Side-chain changes in a minibinder against the molybdopterin synthase catalytic subunit

The target is a bacterial molybdopterin synthase catalytic subunit: MAVRVQTEDFDVGVESRALQADAVGAIALFVGTVRGLSSDNGVTAMTLEHYPGMTESELERIEAEARTRWPLEDVTIIHRVGRLEAGDQIVLVGAASPHRQAAFDAAQFIMDFLKTDAPFWKAEERGDETSWVDARESDNAARKRWTS

The starting binder has 94 residues: SPKFELKLFALEDGKEEELSKISMAKPFDNFEEIFKIIKKIVKKKGKVKKLKAKVRGKKGNELEIEAELTGDESLKKLAEKIYHILKFLDREAQ

In silico complex, binder last:
Amino acid sequence: MAVRVQTEDFDVGVESRALQADAVGAIALFVGTVRGLSSDNGVTAMTLEHYPGMTESELERIEAEARTRWPLEDVTIIHRVGRLEAGDQIVLVGAASPHRQAAFDAAQFIMDFLKTDAPFWKAEERGDETSWVDARESDNAARKRWTS
Amino acid sequence: SPKFELKLFALEDGKEEELSKISMAKPFDNFEEIFKIIKKIVKKKGKVKKLKAKVRGKKGNELEIEAELTGDESLKKLAEKIYHILKFLDREAQ
């Protein structure tokens, strides 16, 4: 199963080995994590919400689009939801291809579209204060580089 | 012509009160438009603690979402969720 949305953690080594196959010449992996403190009241935790069913459908669409653009032997997208603490893993994107450049491009493409199209909504905790994170203009610009 | 539809309800004591029904031929361009509309509707009603949005696509499929209203931040988050639901329903209709 290439797309999973779950509360449980994942093992990068296990998922990387699962992408290996005879025709695979390159595996590109991206792991997103909860970034810790960089200021006086930096992030201590975050909570990720999603809409079950809709989330998985959007991720499957993004994977399918990547497969039309590049020769991919396999793809894994794992995204966590719920409360995560600083240092926790959030997302794994793995792209396996016969070709190095295709693997890199596909992984980047998937992440760029995931940030804008996948309906994950994030609240961050800083000390005793919680705030919701707005969509970023830089995320939209990154996505736009792949359109047309 | 099939349309997208956004219905807003105030939720209180187990009861729903419809505040607004908005029909549109295409999704809003951004969530800030949705935020402004919802803010006006909520302000006109007065004190609203919890809001439900029902979003219906052109094919008749409907998704709904609820939010506790604690200020502008919670309204913006709800608007963002509605925006994503509209975009999803738009892509499903293609």

The site on the target combines helical residues (Met54, Ser57, Glu58, Arg61, Asp117, Arg136), strand residues (Glu49, Trp121, Trp132) and loop residues (Tyr51, Pro119, Asp134). The binder lays its second helix across this surface, from target Trp132 at one end to target Glu58 and Arg61 at the other. Its fourth strand runs alongside, with binder Glu64 making a backbone hydrogen bond to target Tyr51.

Nothing here has been assayed; the structures and the effects on binding are all computed predictions. Each variant is compared with the parent sequence, meaning the best design up to that point.

1. The first variant carries F88W, in the binder's second helix, and predicted affinity decreases relative to the parent sequence. Phe88 lies against target Met54, Ser57 and Glu58, whereas with tryptophan the binder cannot be placed reliably. The larger indole may not fit the space on this target helix. Phe88 stays.

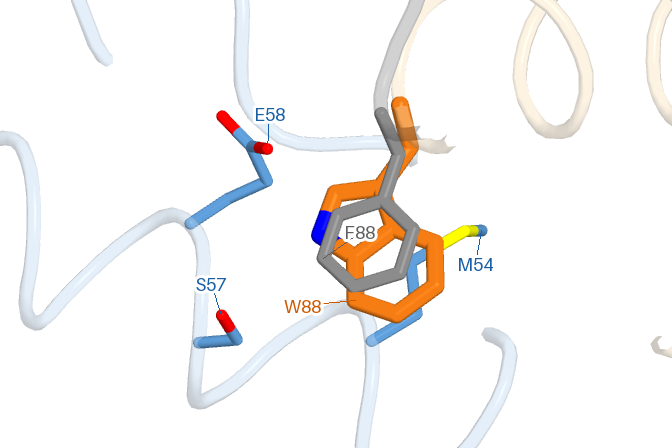
F88W beside target Met54, Ser57 and Glu58, with the old side chain in gray, the new one in orange and target residues in blue. These views use one predicted model apiece and draw its polar contacts as dashes; the text follows the consensus of the predictions, so the two can differ.

2. The predicted outcome for R91I, near the end of the same helix, is a large loss against the parent sequence. Binder Arg91 forms a salt bridge with target Glu58 and rests against target Arg61 despite their like charges. Isoleucine gives no dependable model of the complex, plausibly because a branched hydrocarbon has nothing to offer these charged groups. The change is dropped.

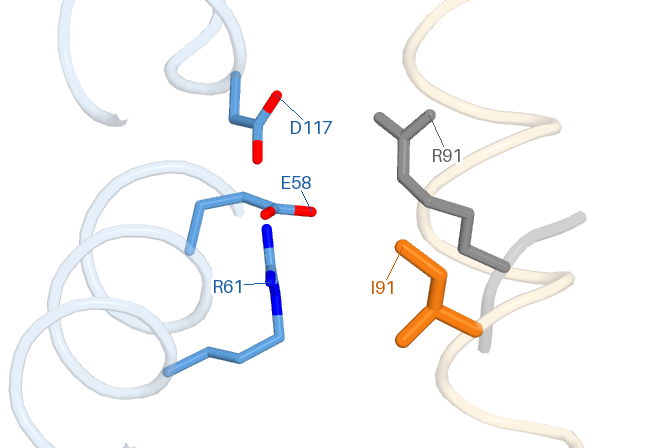
R91I with target Glu58, Arg61 and Asp117.

3. L63P, in the binder's fourth strand, leaves the modelled hold on the target much looser. Leu63 touches target Tyr51 and Met54, while the position of the proline variant is uncertain. Proline lacks an amide hydrogen and restricts the backbone, so it may distort the strand just where binder Glu64 bonds to target Tyr51. Leu63 is retained.

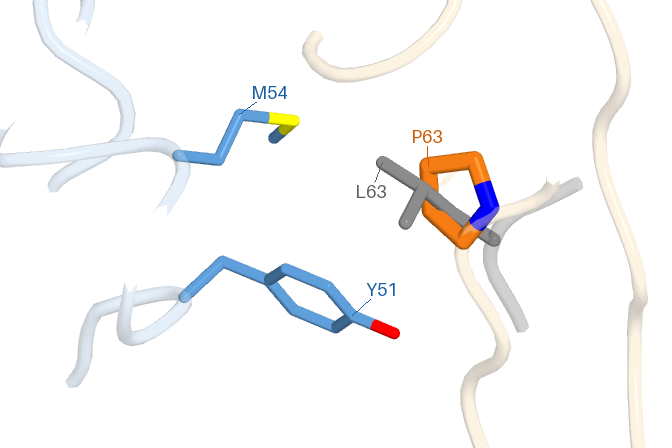
L63P with target Tyr51 and Met54.

4. With F31Y, in the binder's first helix, predicted affinity holds about steady. Phe31 has no persistent contact with the target in the parent sequence, and tyrosine adds a hydrogen bond to target Asp134. That bond may do little more than replace those both groups would make with water. The change is not carried forward.

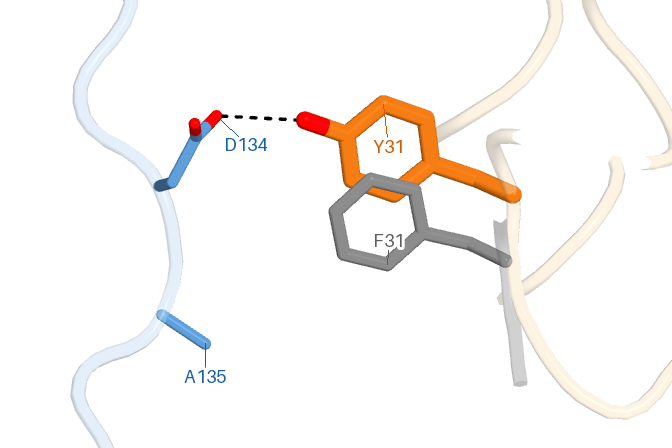
F31Y with target Asp134 and Ala135.

5. The binder is altered by R91H, and its computed grip stays much as it was. Histidine gives up arginine's salt bridge but hydrogen-bonds to target Glu58 and Arg61, and still leans on the latter. These polar contacts, perhaps with less repulsion from Arg61, seem to make up the difference. The parent sequence keeps Arg91.

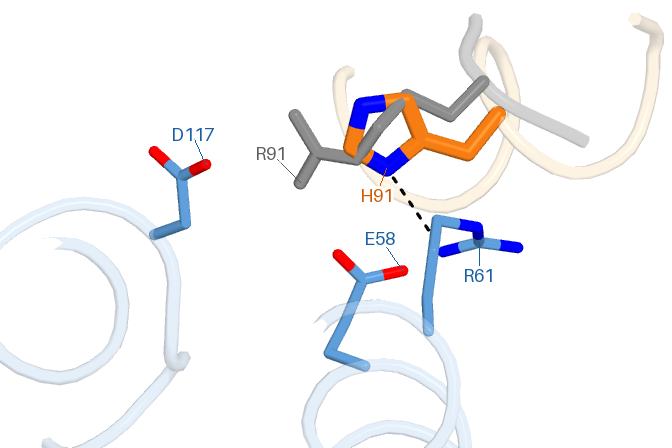
R91H with target Glu58, Arg61 and Asp117.

6. F88V, set against the parent sequence, is predicted to bind more weakly. No trustworthy arrangement emerges for this variant, but valine is probably too short to cover target Met54, Ser57 and Glu58 as the phenyl ring does. Since tryptophan also loses ground, size and shape appear to matter here beyond hydrophobicity alone. Binder Phe88 remains.

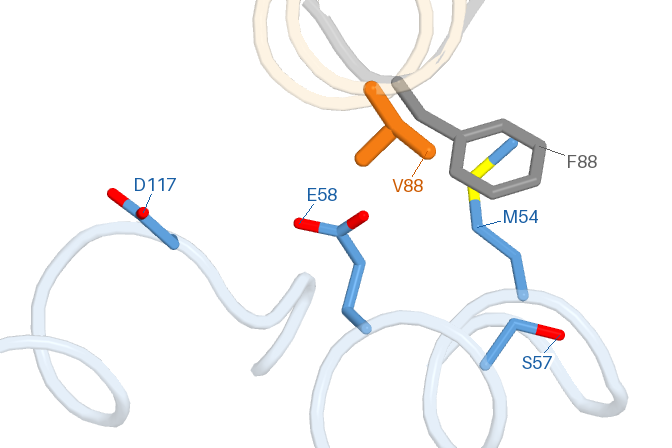
F88V with target Met54, Ser57, Glu58 and Asp117.

7. This variant carries H84D, midway along the binder's second helix, and predicted affinity increases. His84 sits against target Pro119 and Trp121 and hydrogen-bonds to the tryptophan. Aspartate preserves all of this and adds a salt bridge to target Arg136. The likely advantage is that a compact carboxylate can accept a bond from the indole while also pairing with a positive charge. H84D enters the parent sequence.

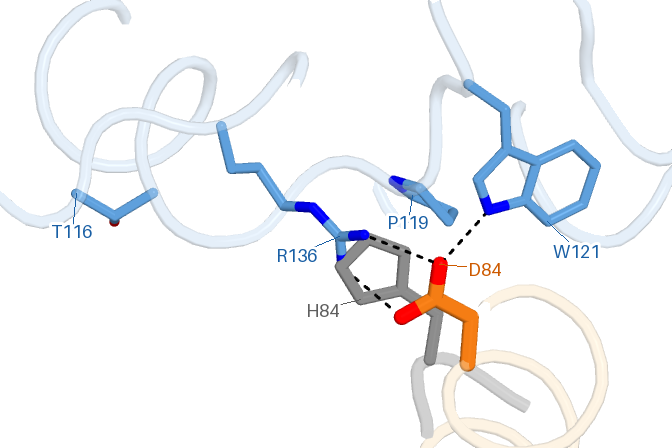
H84D with target Thr116, Pro119, Trp121 and Arg136.

8. For R91E, the computed binding outcome is a heavy loss. In the new parent sequence, binder Arg91 bridges to target Asp117 as well as Glu58. The glutamate variant finds no convincing placement. Although an acid could in principle pair with target Arg61, repulsion from the neighbouring carboxylates probably dominates, and the change is discarded.

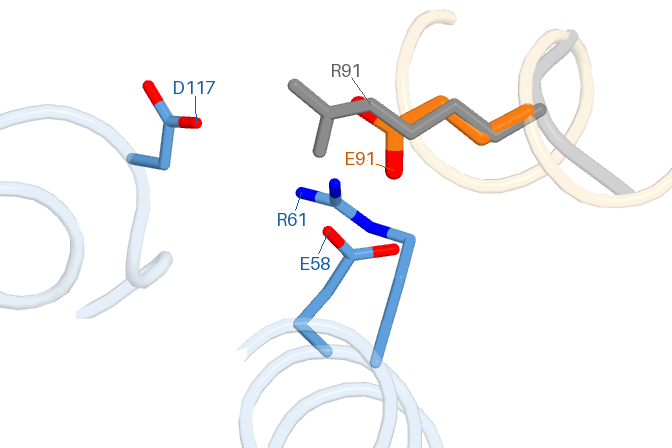
R91E laid onto the earlier design's pose, with target Glu58, Arg61 and Asp117.

9. K87D, also in the second helix, leaves the binder's predicted hold looser. Neither lysine nor aspartate makes a lasting contact with the target, yet binder Arg91, one turn along, stops resting on target Arg61. The effect may be indirect, with the new acid drawing Arg91 aside or altering the local charge balance. The binder keeps Lys87.

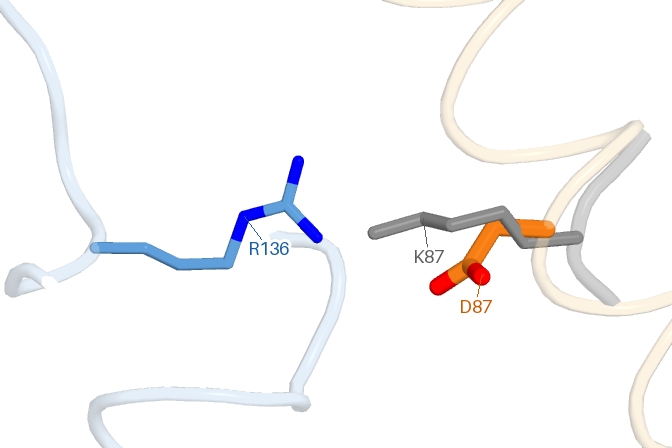
K87D with target Arg136.

10. When the binder is modified by R91S, its expected affinity falls sharply. Arginine pairs with target Glu58 and Asp117, whereas the serine variant has no well-defined bound position. Serine is polar but presumably too short to reach these partners, so polarity alone seems insufficient. The parent sequence is unchanged.

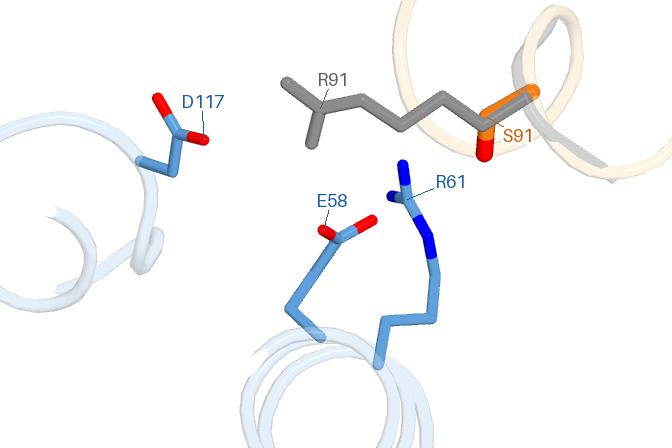
R91S with target Glu58, Arg61 and Asp117.

11. The binder is altered by D84L, and its modelled grip loosens greatly. Leucine still lies against target Pro119 and Trp121, but the hydrogen bond to Trp121 and the salt bridge to target Arg136 disappear. Meanwhile binder Arg91 settles against target Asp117 and comes near the like charge of target Arg143. Since the packing survives, the polar bonds look like the main contribution of binder Asp84, which stays.

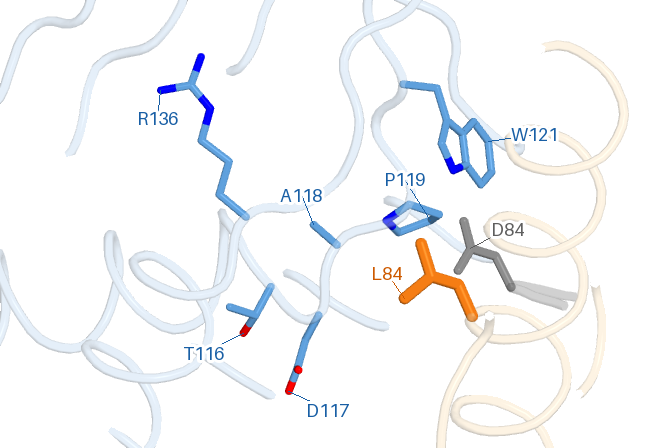
D84L with target Thr116, Asp117, Ala118, Pro119, Trp121 and Arg136.

12. L63A is roughly equivalent to the parent sequence in predicted binding. Binder Leu63 by now contacts only target Tyr51, and alanine does the same. Elsewhere, binder Glu73 gains a contact with target Ser131, binder Glu64 loses its backbone bond to Tyr51, and binder Phe88 comes away from target Glu58. These shifts may offset one another, and leucine's bulk appears dispensable. The change is not adopted.

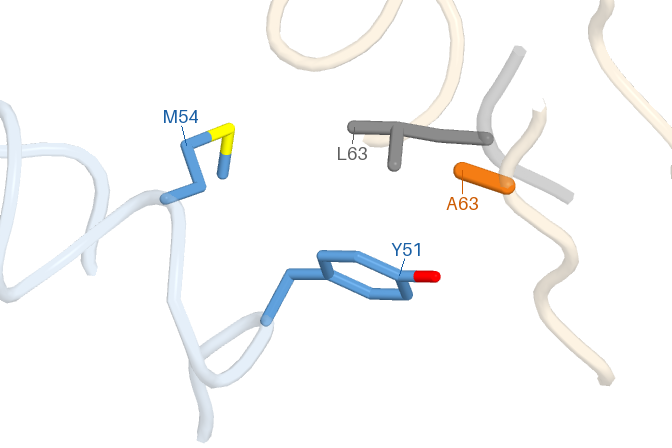
L63A with target Tyr51 and Met54.

13. In the R91N variant, computed affinity is greatly decreased. Where arginine forms salt bridges with target Glu58 and Asp117, asparagine only grazes target Glu58 and Arg61. Its amide can make hydrogen bonds, but it apparently lacks the reach or geometry that lets histidine make them here. Binder Arg91 is retained.

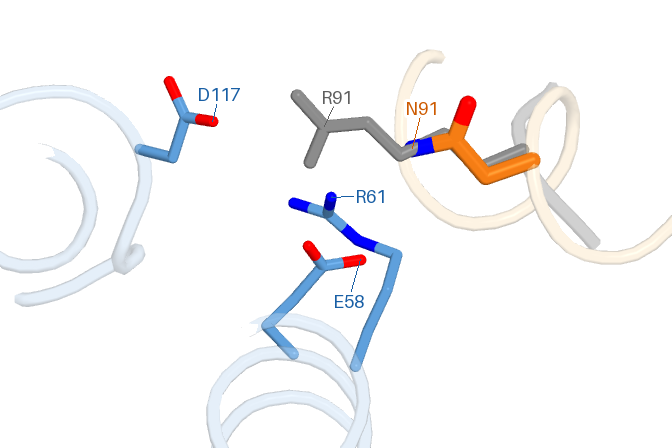
R91N with target Glu58, Arg61 and Asp117.

14. The predicted result of K81I, in the binder's second helix, is a large loss of binding. Lys81 lies along target Trp121 and forms a salt bridge with target Glu49. Isoleucine keeps the tryptophan contact but cannot pair with the acid. As at binder position 84, this suggests that nonpolar contact does not make up for a lost charge pair, and Lys81 stays.

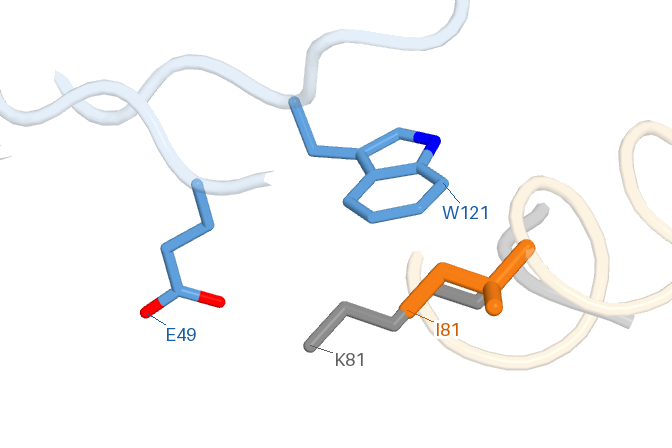
K81I with target Glu49 and Trp121.

15. L63V leaves the expected hold on the target far looser than that of the parent sequence. Leucine contacts target Tyr51, but the valine variant yields no reliable complex. Reduced size is an unlikely cause, because alanine is tolerated, and valine normally suits a strand. Branching next to the backbone may crowd this spot, though the contacts do not settle the matter. The change is dropped.

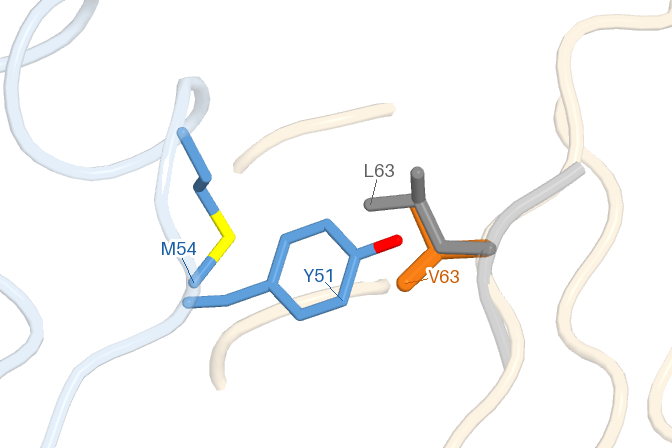
L63V with target Tyr51 and Met54.

16. With E80R, in the binder's second helix, predicted affinity rises. Glu80 only brushes target Trp121 in the parent sequence, and in the starting design it sits near the like charge of target Asp134. Arginine forms a salt bridge with Asp134 and lies against target Trp132. These gains appear to outweigh its closeness to target Arg136, and E80R joins H84D in the parent sequence.

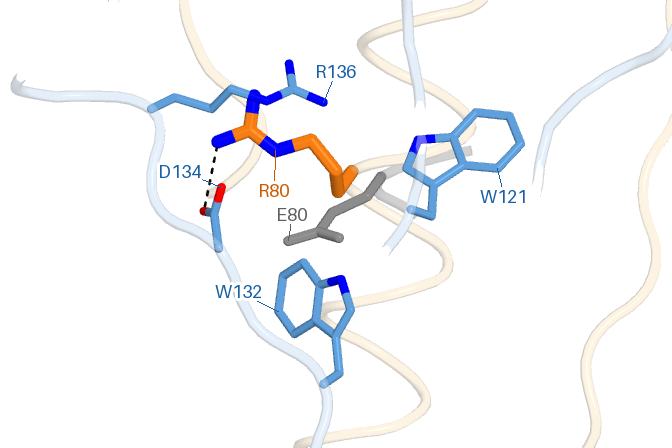
E80R with target Trp121, Trp132, Asp134 and Arg136.

17. The binder is altered by L63M, and its predicted grip is essentially unchanged. Methionine keeps leucine's contact with target Tyr51 and also reaches target Met54, while binder Glu92 gains a salt bridge to target Arg61. The flexible, unbranched chain seems to fit, but the contacts do not explain why these additions bring no benefit. Binder Leu63 remains.

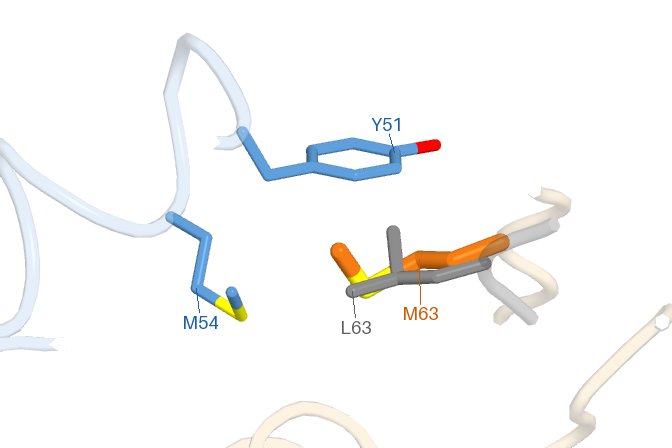
L63M with target Tyr51 and Met54.

The best design overall carries H84D and E80R: SPKFELKLFALEDGKEEELSKISMAKPFDNFEEIFKIIKKIVKKKGKVKKLKAKVRGKKGNELEIEAELTGDESLKKLARKIYDILKFLDREAQ

It is predicted to bind far better than the starting design, and its interface is modelled with confidence.

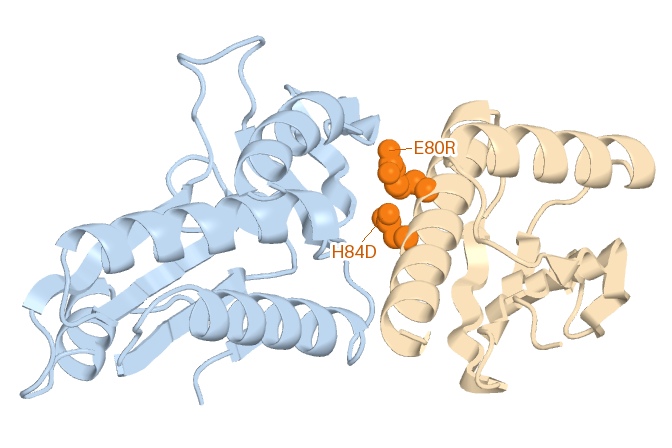
The final complex, with the target in pale blue, the binder in pale orange and the changed binder side chains, Arg80 and Asp84, as orange spheres.

The predictions favor a binder helix that covers the target's exposed nonpolar side chains while pairing with the charges beside them. Binder position 84 does best with aspartate, which rests on target Pro119, hydrogen-bonds to target Trp121 and pairs with target Arg136. Binder positions 80 and 81 favor long, positive side chains, with arginine meeting target Trp132 and Asp134, and lysine meeting target Trp121 and Glu49. Binder Lys77 makes similar contacts and binder Ile85 covers target Tyr51 and Met54, though no variant tests either.

Farther along the helix, phenylalanine at binder position 88 suits the patch at target Met54, Ser57 and Glu58 better than tryptophan or valine. Binder position 91 appears to need a hydrogen-bond donor that reaches target Glu58, as arginine and histidine do. On the strand, binder position 63 accepts leucine, alanine or methionine against target Tyr51.

On the binder, the predictions argue against trading the charged residues at 81, 84 or 91 for aliphatic ones, against short polar residues at 91, against acids at 87 or 91, and against proline or valine at 63. An added contact is not always a gain. The changes that improve predicted binding both combine a complementary charge with contact to one of the target's tryptophans.